A nanobody against a Spiroplasma PTS sugar transporter subunit IIA

The starting design was a nanobody that sat across helices and loops of subunit IIA of a Spiroplasma PTS sugar transporter. The structures are computed, and each verdict rests on prediction, with no affinity measured.

Target sequence: MEKNQILKPEQIFLDIDESSQKETFIKIASVAKELNFINKEKKLIKAFYKREKESSTGFGDGFAIPHARNNDIKKPGIFFLRLKDGVEWDALDGNPVKIVIALIVPLDKASDTHLELLSKVAQRIIKPEVQKVLSTSKDKEKILKELMG

Starting binder: DVQLVESGGGLVQPGGSLRLSCAYSGSIISILRMDWYRQAPGKERELVAGITSDADSSADSTNYADSVKGRFTISRDSAKNTVYLQMNSLKPEDTAVYYCNAFLLTSDDLLSYWGQGTQVTVSS

A model of the two together, with the target as the first chain:
């Protein structure tokens, strides 16, 4: 997997108006379809909800990592959304989520591709210095560099 | 499957100390973060202390709620698969059920897991 194929500036959205988990998933699916990651927006949205049912992806400090894997996903992708206002996510610490980092992976990839990408992104976004950049920077290239290392 | 089990709660007088333990087990690839939360009757669950495992370093990063700074210490013993919360100078407002939470990777997914909780009661 090449870093510059998984996350591009067109997949980074700063200080946007989406005000619910549902609207956030709709935005991600719309962008993913526009950029040819998927064919079926509703299928991706359902996959995000299915994952949330296992446990909230809102792991604390205003961050969430929704992720999905299905047969409609054509290529791996990361989508970064910073919400203008925090939204309810049933997060572990009870706080609203403002930073959403979504990850989608094709089903036909081996499970180690899914786990490798999840591990890499998760290990970056739990670091306080990384979280500060993701929460405050207006520079999409800087955000891309912090996420992809 | 992943399990977290808290222990060490009990009844203690104001000014006293307790040490809580959270033992974790199961098929775990990596632990990214472990936290202690507490929930008093009629209140929302709140973060008390957290500890982050850095895969590139053996050094842990810790954080605390303002209400417990200087009185509580979170620590980890990886050889015993246990996270501790040392609680000193306990106050009646520390009375709550204390829960351990872990954000971790298994062979299936990245998920968070909760323990059953352990009761801490601070009463004179």
């Amino acid at each position: 997997m090449e870093k510059n194929q998984i996350l591009k500036p067109e997949q980074i959205f700063l200080d946007i108006d989406e005000s619910s988990q549902k609207e956030t998933f709709i935005k991600i699916a719309s962008v993913a379809k526009e950029l040819n990651f998927i064919n079926k927006e509703k299928k991706l949205i359902k996959a995000f909800y299915k994952r949330e049912k296992e446990s909230s992806t809102g792991f604390g400090d205003g961050f969430a990592i929704p992720h999905a894997r299905n047969n409609d996903i054509k290529k791996p992708g990361i989508f970064f959304l910073r919400l203008k206002d925090g939204v309810e996510w049933d997060a572990l610490d009870g706080n609203p989520v403002k930073i959403v980092i979504a990850l989608i992976v094709p089903l036909d990839k081996a499970s180690d591709t899914h786990l490798e990408l999840l591990s890499k992104v998760a290990q970056r976004i739990i670091k306080p210095e990384v979280q500060k950049v993701l929460s405050t920077s207006k520079d999409k290239e800087k955000i891309l560099k912090e996420l992809m290392g | 499957d992943v399990q977290l089990v808290e222990s060490g709660g009990g009844l203690v007088q104001p000014g006293g100390s307790l040490r809580l333990s959270c033992a974790y087990s199961g098929s775990i690839i990596s632990i990214l973060r472990m936290d202690w939360y507490r929930q008093a009757p009629g209140k929302e669950r709140e973060l008390v202390a957290g500890i982050t495992s850095d895969a590139d370093s053996s050094a842990d990063s810790t954080n605390y709620a303002d209400s417990v700074k200087g009185r509580f210490t979170i620590s980890r013993d990886s050889a015993k698969n246990t996270v501790y919360l040392q609680m000193n100078s306990l106050k009646p407002e520390d009375t709550a059920v204390y829960y351990c939470n872990a954000f971790l990777l298994t062979s299936d997914d990245l998920l968070s897991y909760w323990g059953q909780g352990t009761q801490v009661t601070v009463s004179s």

Numbering runs sequentially along each chain, without an antibody scheme. In CDR1, the binder's Leu32 lay against the target's Ala122, Gln123 and Ile126, while Arg33 paired with the target's Asp61. In CDR2, Asp54 and Asp56 formed salt bridges to the target's Lys127. CDR3 reached the target's Arg51, Phe59, Ile65, His67, Leu115 and Leu118, and framework residues Tyr37 and Trp114 covered the target's Leu92.

Each trial edited the best design so far, called the reference. Edited residues always belong to the binder, and the residues they touched to the target.

Trial 1 changed leucine 32 to glutamine and leucine 110 to methionine. Leu32 touched the helix bearing Ala122, while Leu110 nestled against Ile65 and Leu118, its backbone hydrogen-bonded to Arg51. Predicted binding was sharply reduced, and no reliable pose emerged. Disturbing both hydrophobic anchors may have been too much.

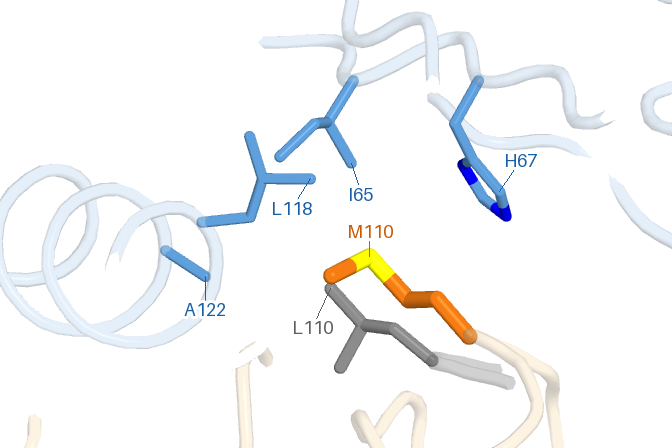
Leucine 110 to methionine near the target's Ile65, His67, Leu118 and Ala122, with the old side chain gray, the new one orange and target residues blue. Each close-up shows one of several predicted models, with close polar atoms joined by dashes; only those that persist from model to model count as bonds in the text.

Trial 2 took asparagine 101 to isoleucine, at the edge of Leu92, and leucine 105 to arginine, where leucine rested on Leu115 and Ser119. The design ranked worse. Ile101 settled onto Leu92, but Arg105 kept only Leu115, and the binder's Leu32 and Leu110 lost Ile126 and Ile65, respectively. A long, charged side chain may have unsettled the neighboring packing.

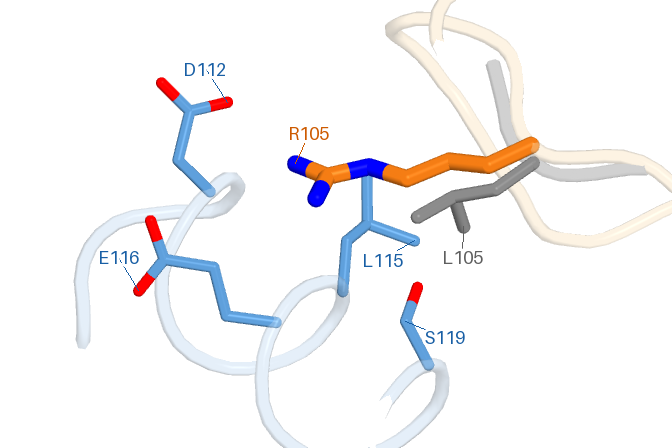
Leucine 105 to arginine near the target's Asp112, Leu115, Glu116 and Ser119.

In trial 3, the edits were serine 30 to isoleucine and leucine 111 to lysine. Ser30 had no lasting contact, and Leu111 skimmed Arg51, Glu54 and Ser55. The pair was predicted to improve binding and entered the reference. Ile30 now leaned on Gln123, Lys111 remained peripheral, and the binder's Leu110 reached Ala122. Fuller coverage of that helix plausibly helped.

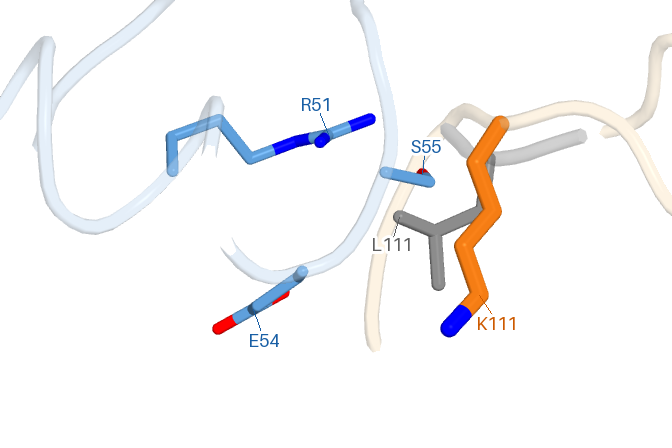
Leucine 111 to lysine near the target's Arg51, Glu54 and Ser55.

Trial 4 combined leucine 32 to tryptophan, against Ala122, Gln123 and Ile126, with aspartate 109 to arginine. The aspartate, though close to the like-charged Glu54, held a salt bridge to Arg51 and a hydrogen bond to His67. This was predicted to be severely damaging, and the binder could not be placed with confidence. Arginine facing Arg51 could repel it, and tryptophan may have been too bulky.

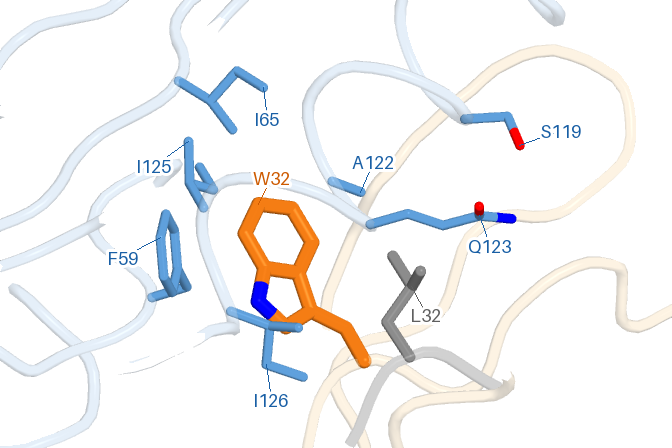
Leucine 32 to tryptophan near the target's Phe59, Ala122, Gln123 and Ile126.

Trial 5 changed isoleucine 30 to lysine, aspartate 54 to glutamate, aspartate 56 to glutamate and serine 112 to threonine. Ile30 touched Gln123, both aspartates paired with Lys127, and Ser112 met Leu92. Predicted binding was reduced. Lys30 and Thr112 kept those partners, but neither glutamate kept its salt bridge, suggesting that side-chain length mattered as well as charge.

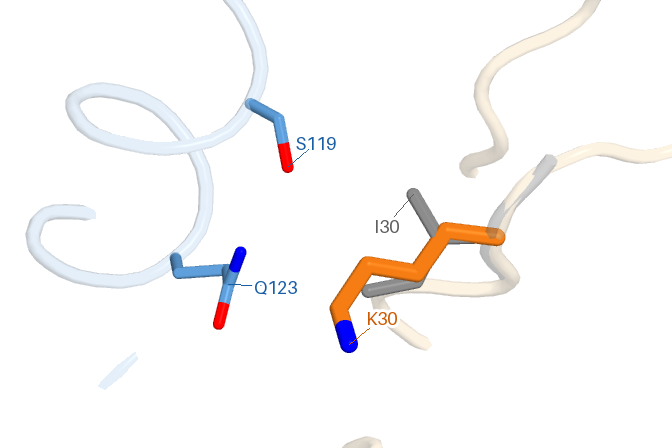
Isoleucine 30 to lysine near the target's Ser119 and Gln123.

Trial 6 paired leucine 32 to phenylalanine, on Ala122, Gln123 and Ile126, with alanine 55 to valine, which brushed Gln123. The result ranked better and became the reference. Phe32 kept the leucine's partners and added Ser119, while Val55 still only grazed Gln123. The binder's Phe103 gained Ala122, and its Leu110 exchanged Ile65 for Phe59. Broader aromatic packing probably outweighed the losses, which included the salt bridge from the binder's Arg33 to Asp61.

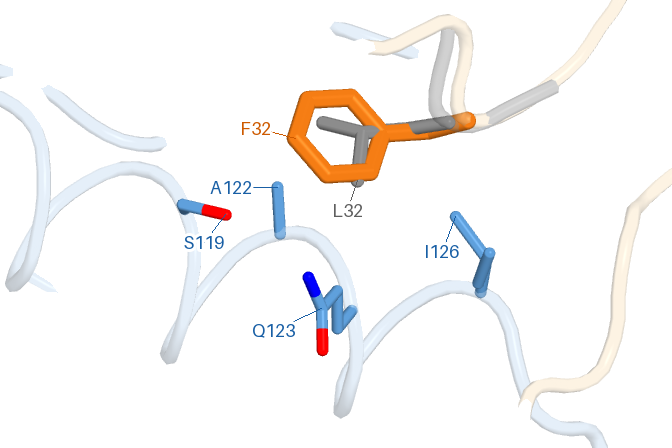
Leucine 32 to phenylalanine near the target's Ser119, Ala122, Gln123 and Ile126.

Trial 7 brought phenylalanine 32 to methionine, threonine 52 to glycine, serine 53 to proline and aspartate 109 to arginine. Phe32 spanned the helix, Thr52 pressed on Ile126, Ser53 grazed it, and Asp109 held Arg51 and His67. The set was predicted to impair binding greatly. The pose shifted, and although Met32 and Pro53 touched Ile126, Gly52 and Arg109 had no steady partners and the Lys127 salt bridges vanished. Losing charge pairs on both sides of the site was a likely cause.

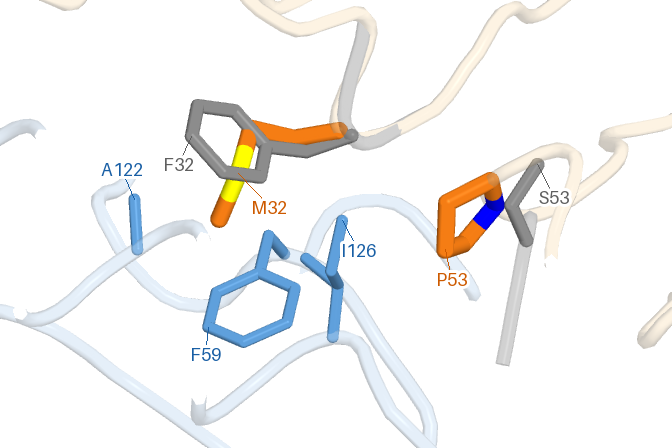
Phenylalanine 32 to methionine and serine 53 to proline near the target's Phe59, Ala122 and Ile126, with the old binder laid onto the new pose.

In trial 8, the edits were serine 107 to aspartate and aspartate 108 to threonine, both at the fringe of Leu115. Predicted binding was essentially unchanged, and the reference stayed. The new residues were just as marginal, which probably explains why moving the charge mattered little.

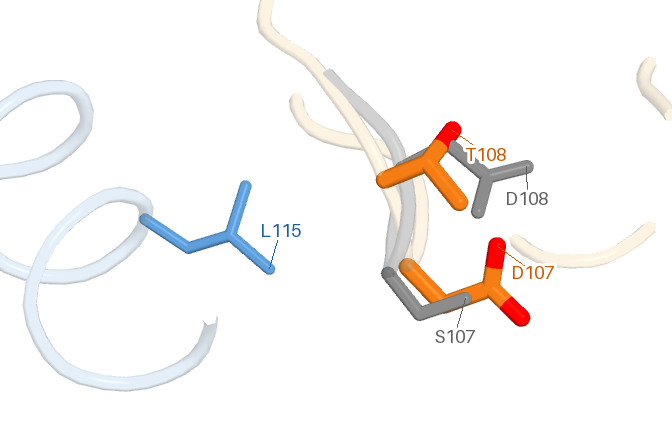
Aspartate 108 to threonine and serine 107 to aspartate near the target's Leu115.

Trial 9 took phenylalanine 32 to leucine and lysine 111 to asparagine. The ring covered Ser119, Ala122, Gln123 and Ile126, while the lysine skimmed Arg51, Ser55 and Phe59. This design ranked worse. Asn111 made hydrogen bonds to Arg51 and Ser55, and the Asp61 salt bridge returned, but Leu32 missed Ser119 and the binder's Phe103 lost Ala122. Here, packing seemed worth more than added polar contacts.

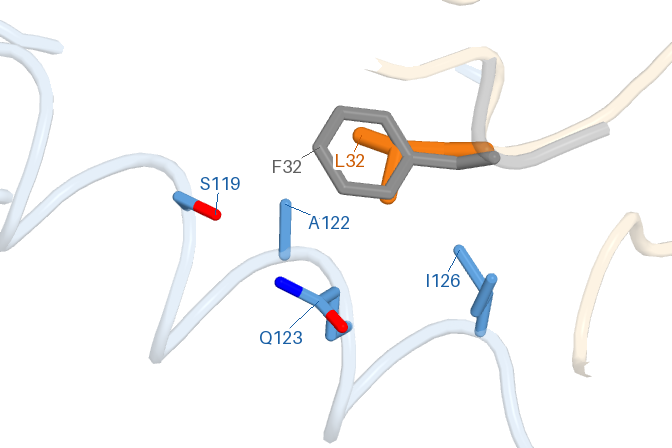
Phenylalanine 32 to leucine near the target's Ser119, Ala122, Gln123 and Ile126.

Trial 10 changed isoleucine 29 to arginine, threonine 52 to serine, aspartate 108 to threonine and serine 112 to alanine. Ile29 and Asp108 brushed Leu115, Thr52 rested on Ile126, and Ser112 lightly touched Phe59 and Leu92. Together they were predicted to be advantageous, and all were carried forward. Arg29 formed a salt bridge with the target's Asp112, Ala112 sat against Phe59, and the binder's Leu110 regained Ile65. Ser52 and Thr108 made only glancing contacts. The new charge pair and closer packing could both have contributed.

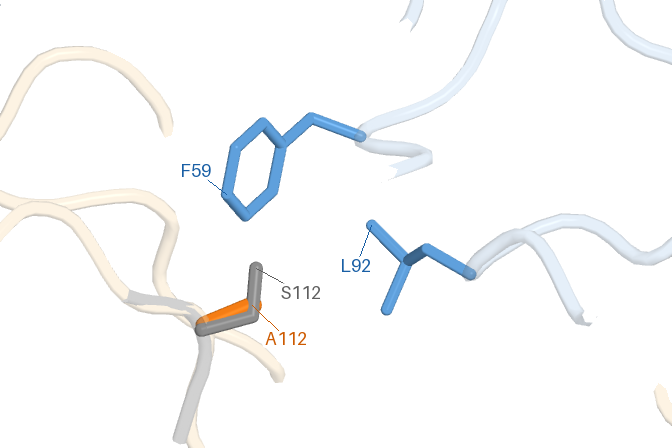
Serine 112 to alanine near the target's Phe59 and Leu92.

Trial 11 involved isoleucine 30 to leucine, asparagine 101 to proline, phenylalanine 103 to lysine and aspartate 109 to glycine. Ile30 now only skimmed Ser119 and Gln123, Asn101 lay on Leu92, Phe103 joined Phe59, Ala122 and Ile126, and Asp109 held Arg51 and His67. Predicted binding fell steeply. Leu30 stayed marginal, Pro101 lost Leu92, and Gly109 lost both polar links. Lys103 bonded to Asp61 and the Phe59 backbone but left the helix, apparently a poor exchange for the ring.

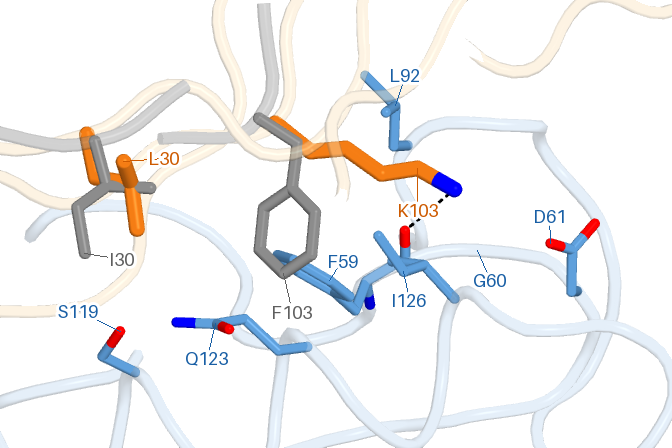
Phenylalanine 103 to lysine and isoleucine 30 to leucine near the target's Phe59, Asp61, Leu92, Gln123 and Ile126.

Trial 12 made the edits asparagine 101 to glutamine, aspartate 109 to glycine, leucine 110 to phenylalanine and alanine 112 to proline. Asn101 touched Leu92, Asp109 held Arg51 and His67, Leu110 fitted among Phe59, Ile65, Leu118 and Ala122, and Ala112 met Phe59. The design ranked far worse, with no dependable pose. A missing charge, a crowded pocket or a distorted loop could each be responsible.

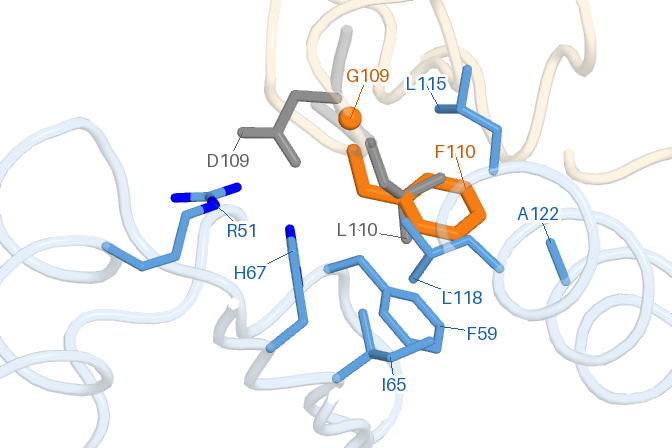
Leucine 110 to phenylalanine and aspartate 109 to glycine near the target's Arg51, Phe59, Ile65, His67 and Leu118.

Trial 13 changed arginine 29 to tyrosine, phenylalanine 32 to glutamine, serine 52 to leucine and phenylalanine 103 to valine. Arg29 paired with Asp112, Ser52 grazed Ile126, and both rings lay on Ala122 and Ile126. These edits were predicted to impair binding severely. Tyr29 lost the salt bridge, Gln32 kept only Ala122 and Ile126, Val103 kept only Phe59, and Leu52 added little. Thinning the hydrophobic center likely compounded the lost charge pair.

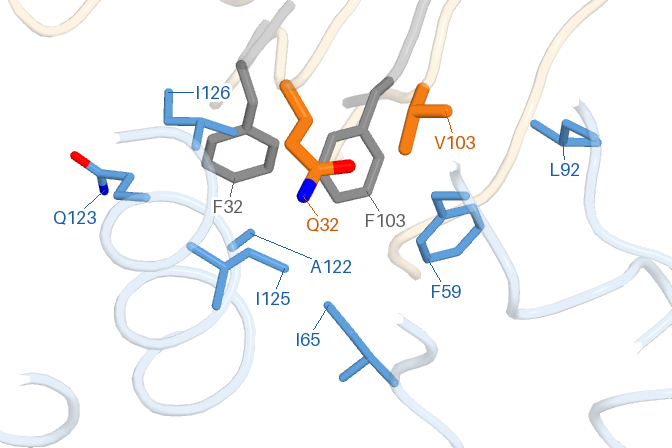
Phenylalanine 32 to glutamine and phenylalanine 103 to valine near the target's Phe59, Ala122, Gln123 and Ile126.

Trial 14 paired isoleucine 30 to tyrosine, beside Ser119 and Gln123, with leucine 110 to proline, in the pocket by Ile65 and Leu118. Predicted binding was greatly reduced, and the placement became uncertain. Proline has less reach and no backbone amide hydrogen, so it may have spoiled both the packing and the backbone bond to Arg51, though tyrosine's share is unknown.

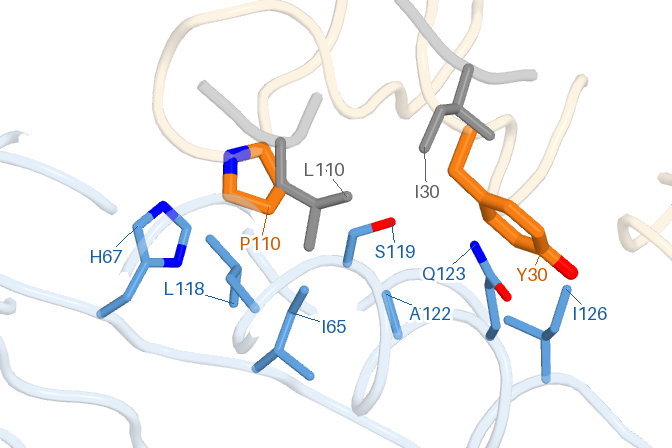
Leucine 110 to proline and isoleucine 30 to tyrosine near the target's Ile65, Leu118, Ser119 and Gln123.

In trial 15, the edits were valine 55 to histidine, now resting on Gln123, and phenylalanine 103 to tyrosine, among Phe59, Ala122 and Ile126. The pair was predicted to be highly damaging. His55 kept Gln123, but Tyr103 traded the helix for Leu92, and the binder's Leu110 lost Phe59 and Ile65. The added hydroxyl may have fitted poorly in this nonpolar cluster.

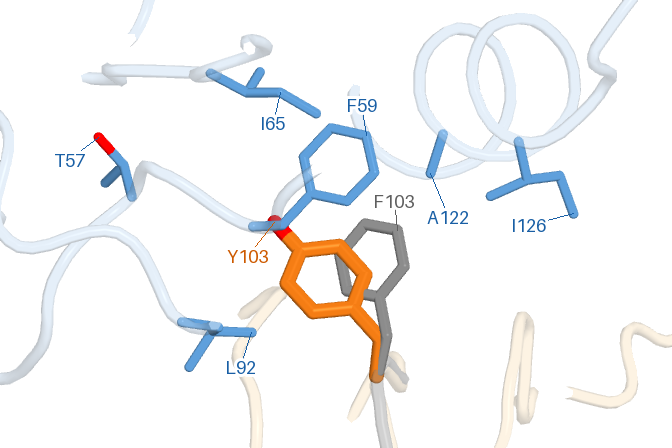
Phenylalanine 103 to tyrosine near the target's Phe59, Ile65, Leu92, Ala122 and Ile126.

Trial 16 took isoleucine 30 to threonine and serine 107 to lysine. The former brushed Ser119 and Gln123, and the latter Leu115. The edits were predicted to be tolerated, without gain, and were not kept. Thr30 had no lasting contact and Lys107 remained at the rim, so there was probably little to lose.

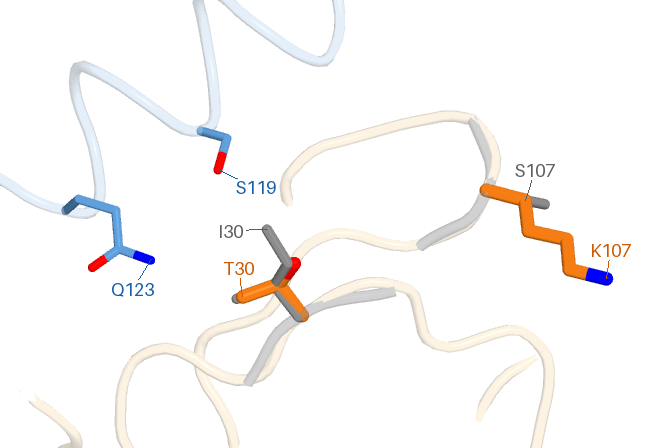
Isoleucine 30 to threonine and serine 107 to lysine, with the target's Ser119 and Gln123.

The best design was the one from trial 10, which also carried the edits of trials 3 and 6. It ranked far better than the start, with a confidently predicted interface.

Final binder: DVQLVESGGGLVQPGGSLRLSCAYSGSIRIIFRMDWYRQAPGKERELVAGISSDVDSSADSTNYADSVKGRFTISRDSAKNTVYLQMNSLKPEDTAVYYCNAFLLTSTDLKAYWGQGTQVTVSS

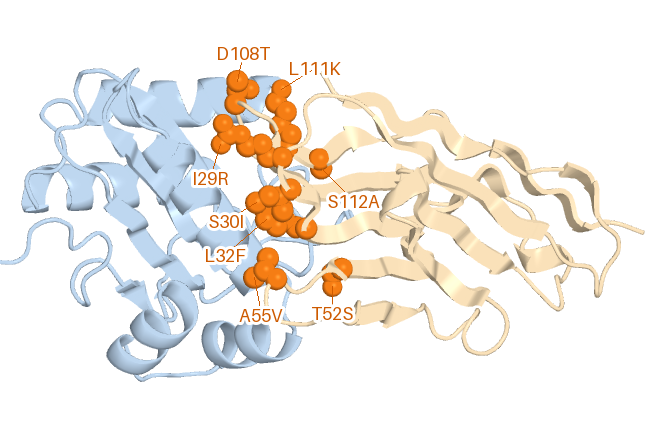
The final complex, with the target pale blue, the binder pale orange and side chains that differ from the start as orange spheres.

Because edits always came in groups, the value of each position is inferred. The predictions favored a hydrophobic center, with the binder's Phe32 and Phe103 on the target's Ala122 and Ile126, its Leu110 among Phe59, Ile65 and Leu118, and its Leu105 on Leu115. A small Ala112 suited the target's Phe59, while the binder's Asn101 and Trp114 covered Leu92. Around this center they favored matched charges: the binder's Asp109 for Arg51 and His67, its Asp54 for Lys127, and its Arg29 for the target's Asp112. Binder positions 30, 107 and 108 appeared to allow more variety. The predictions argued against replacing Asp109 or Leu110, lengthening the CDR2 aspartates, or putting polar or much bulkier side chains into the center, even when new hydrogen bonds came with them.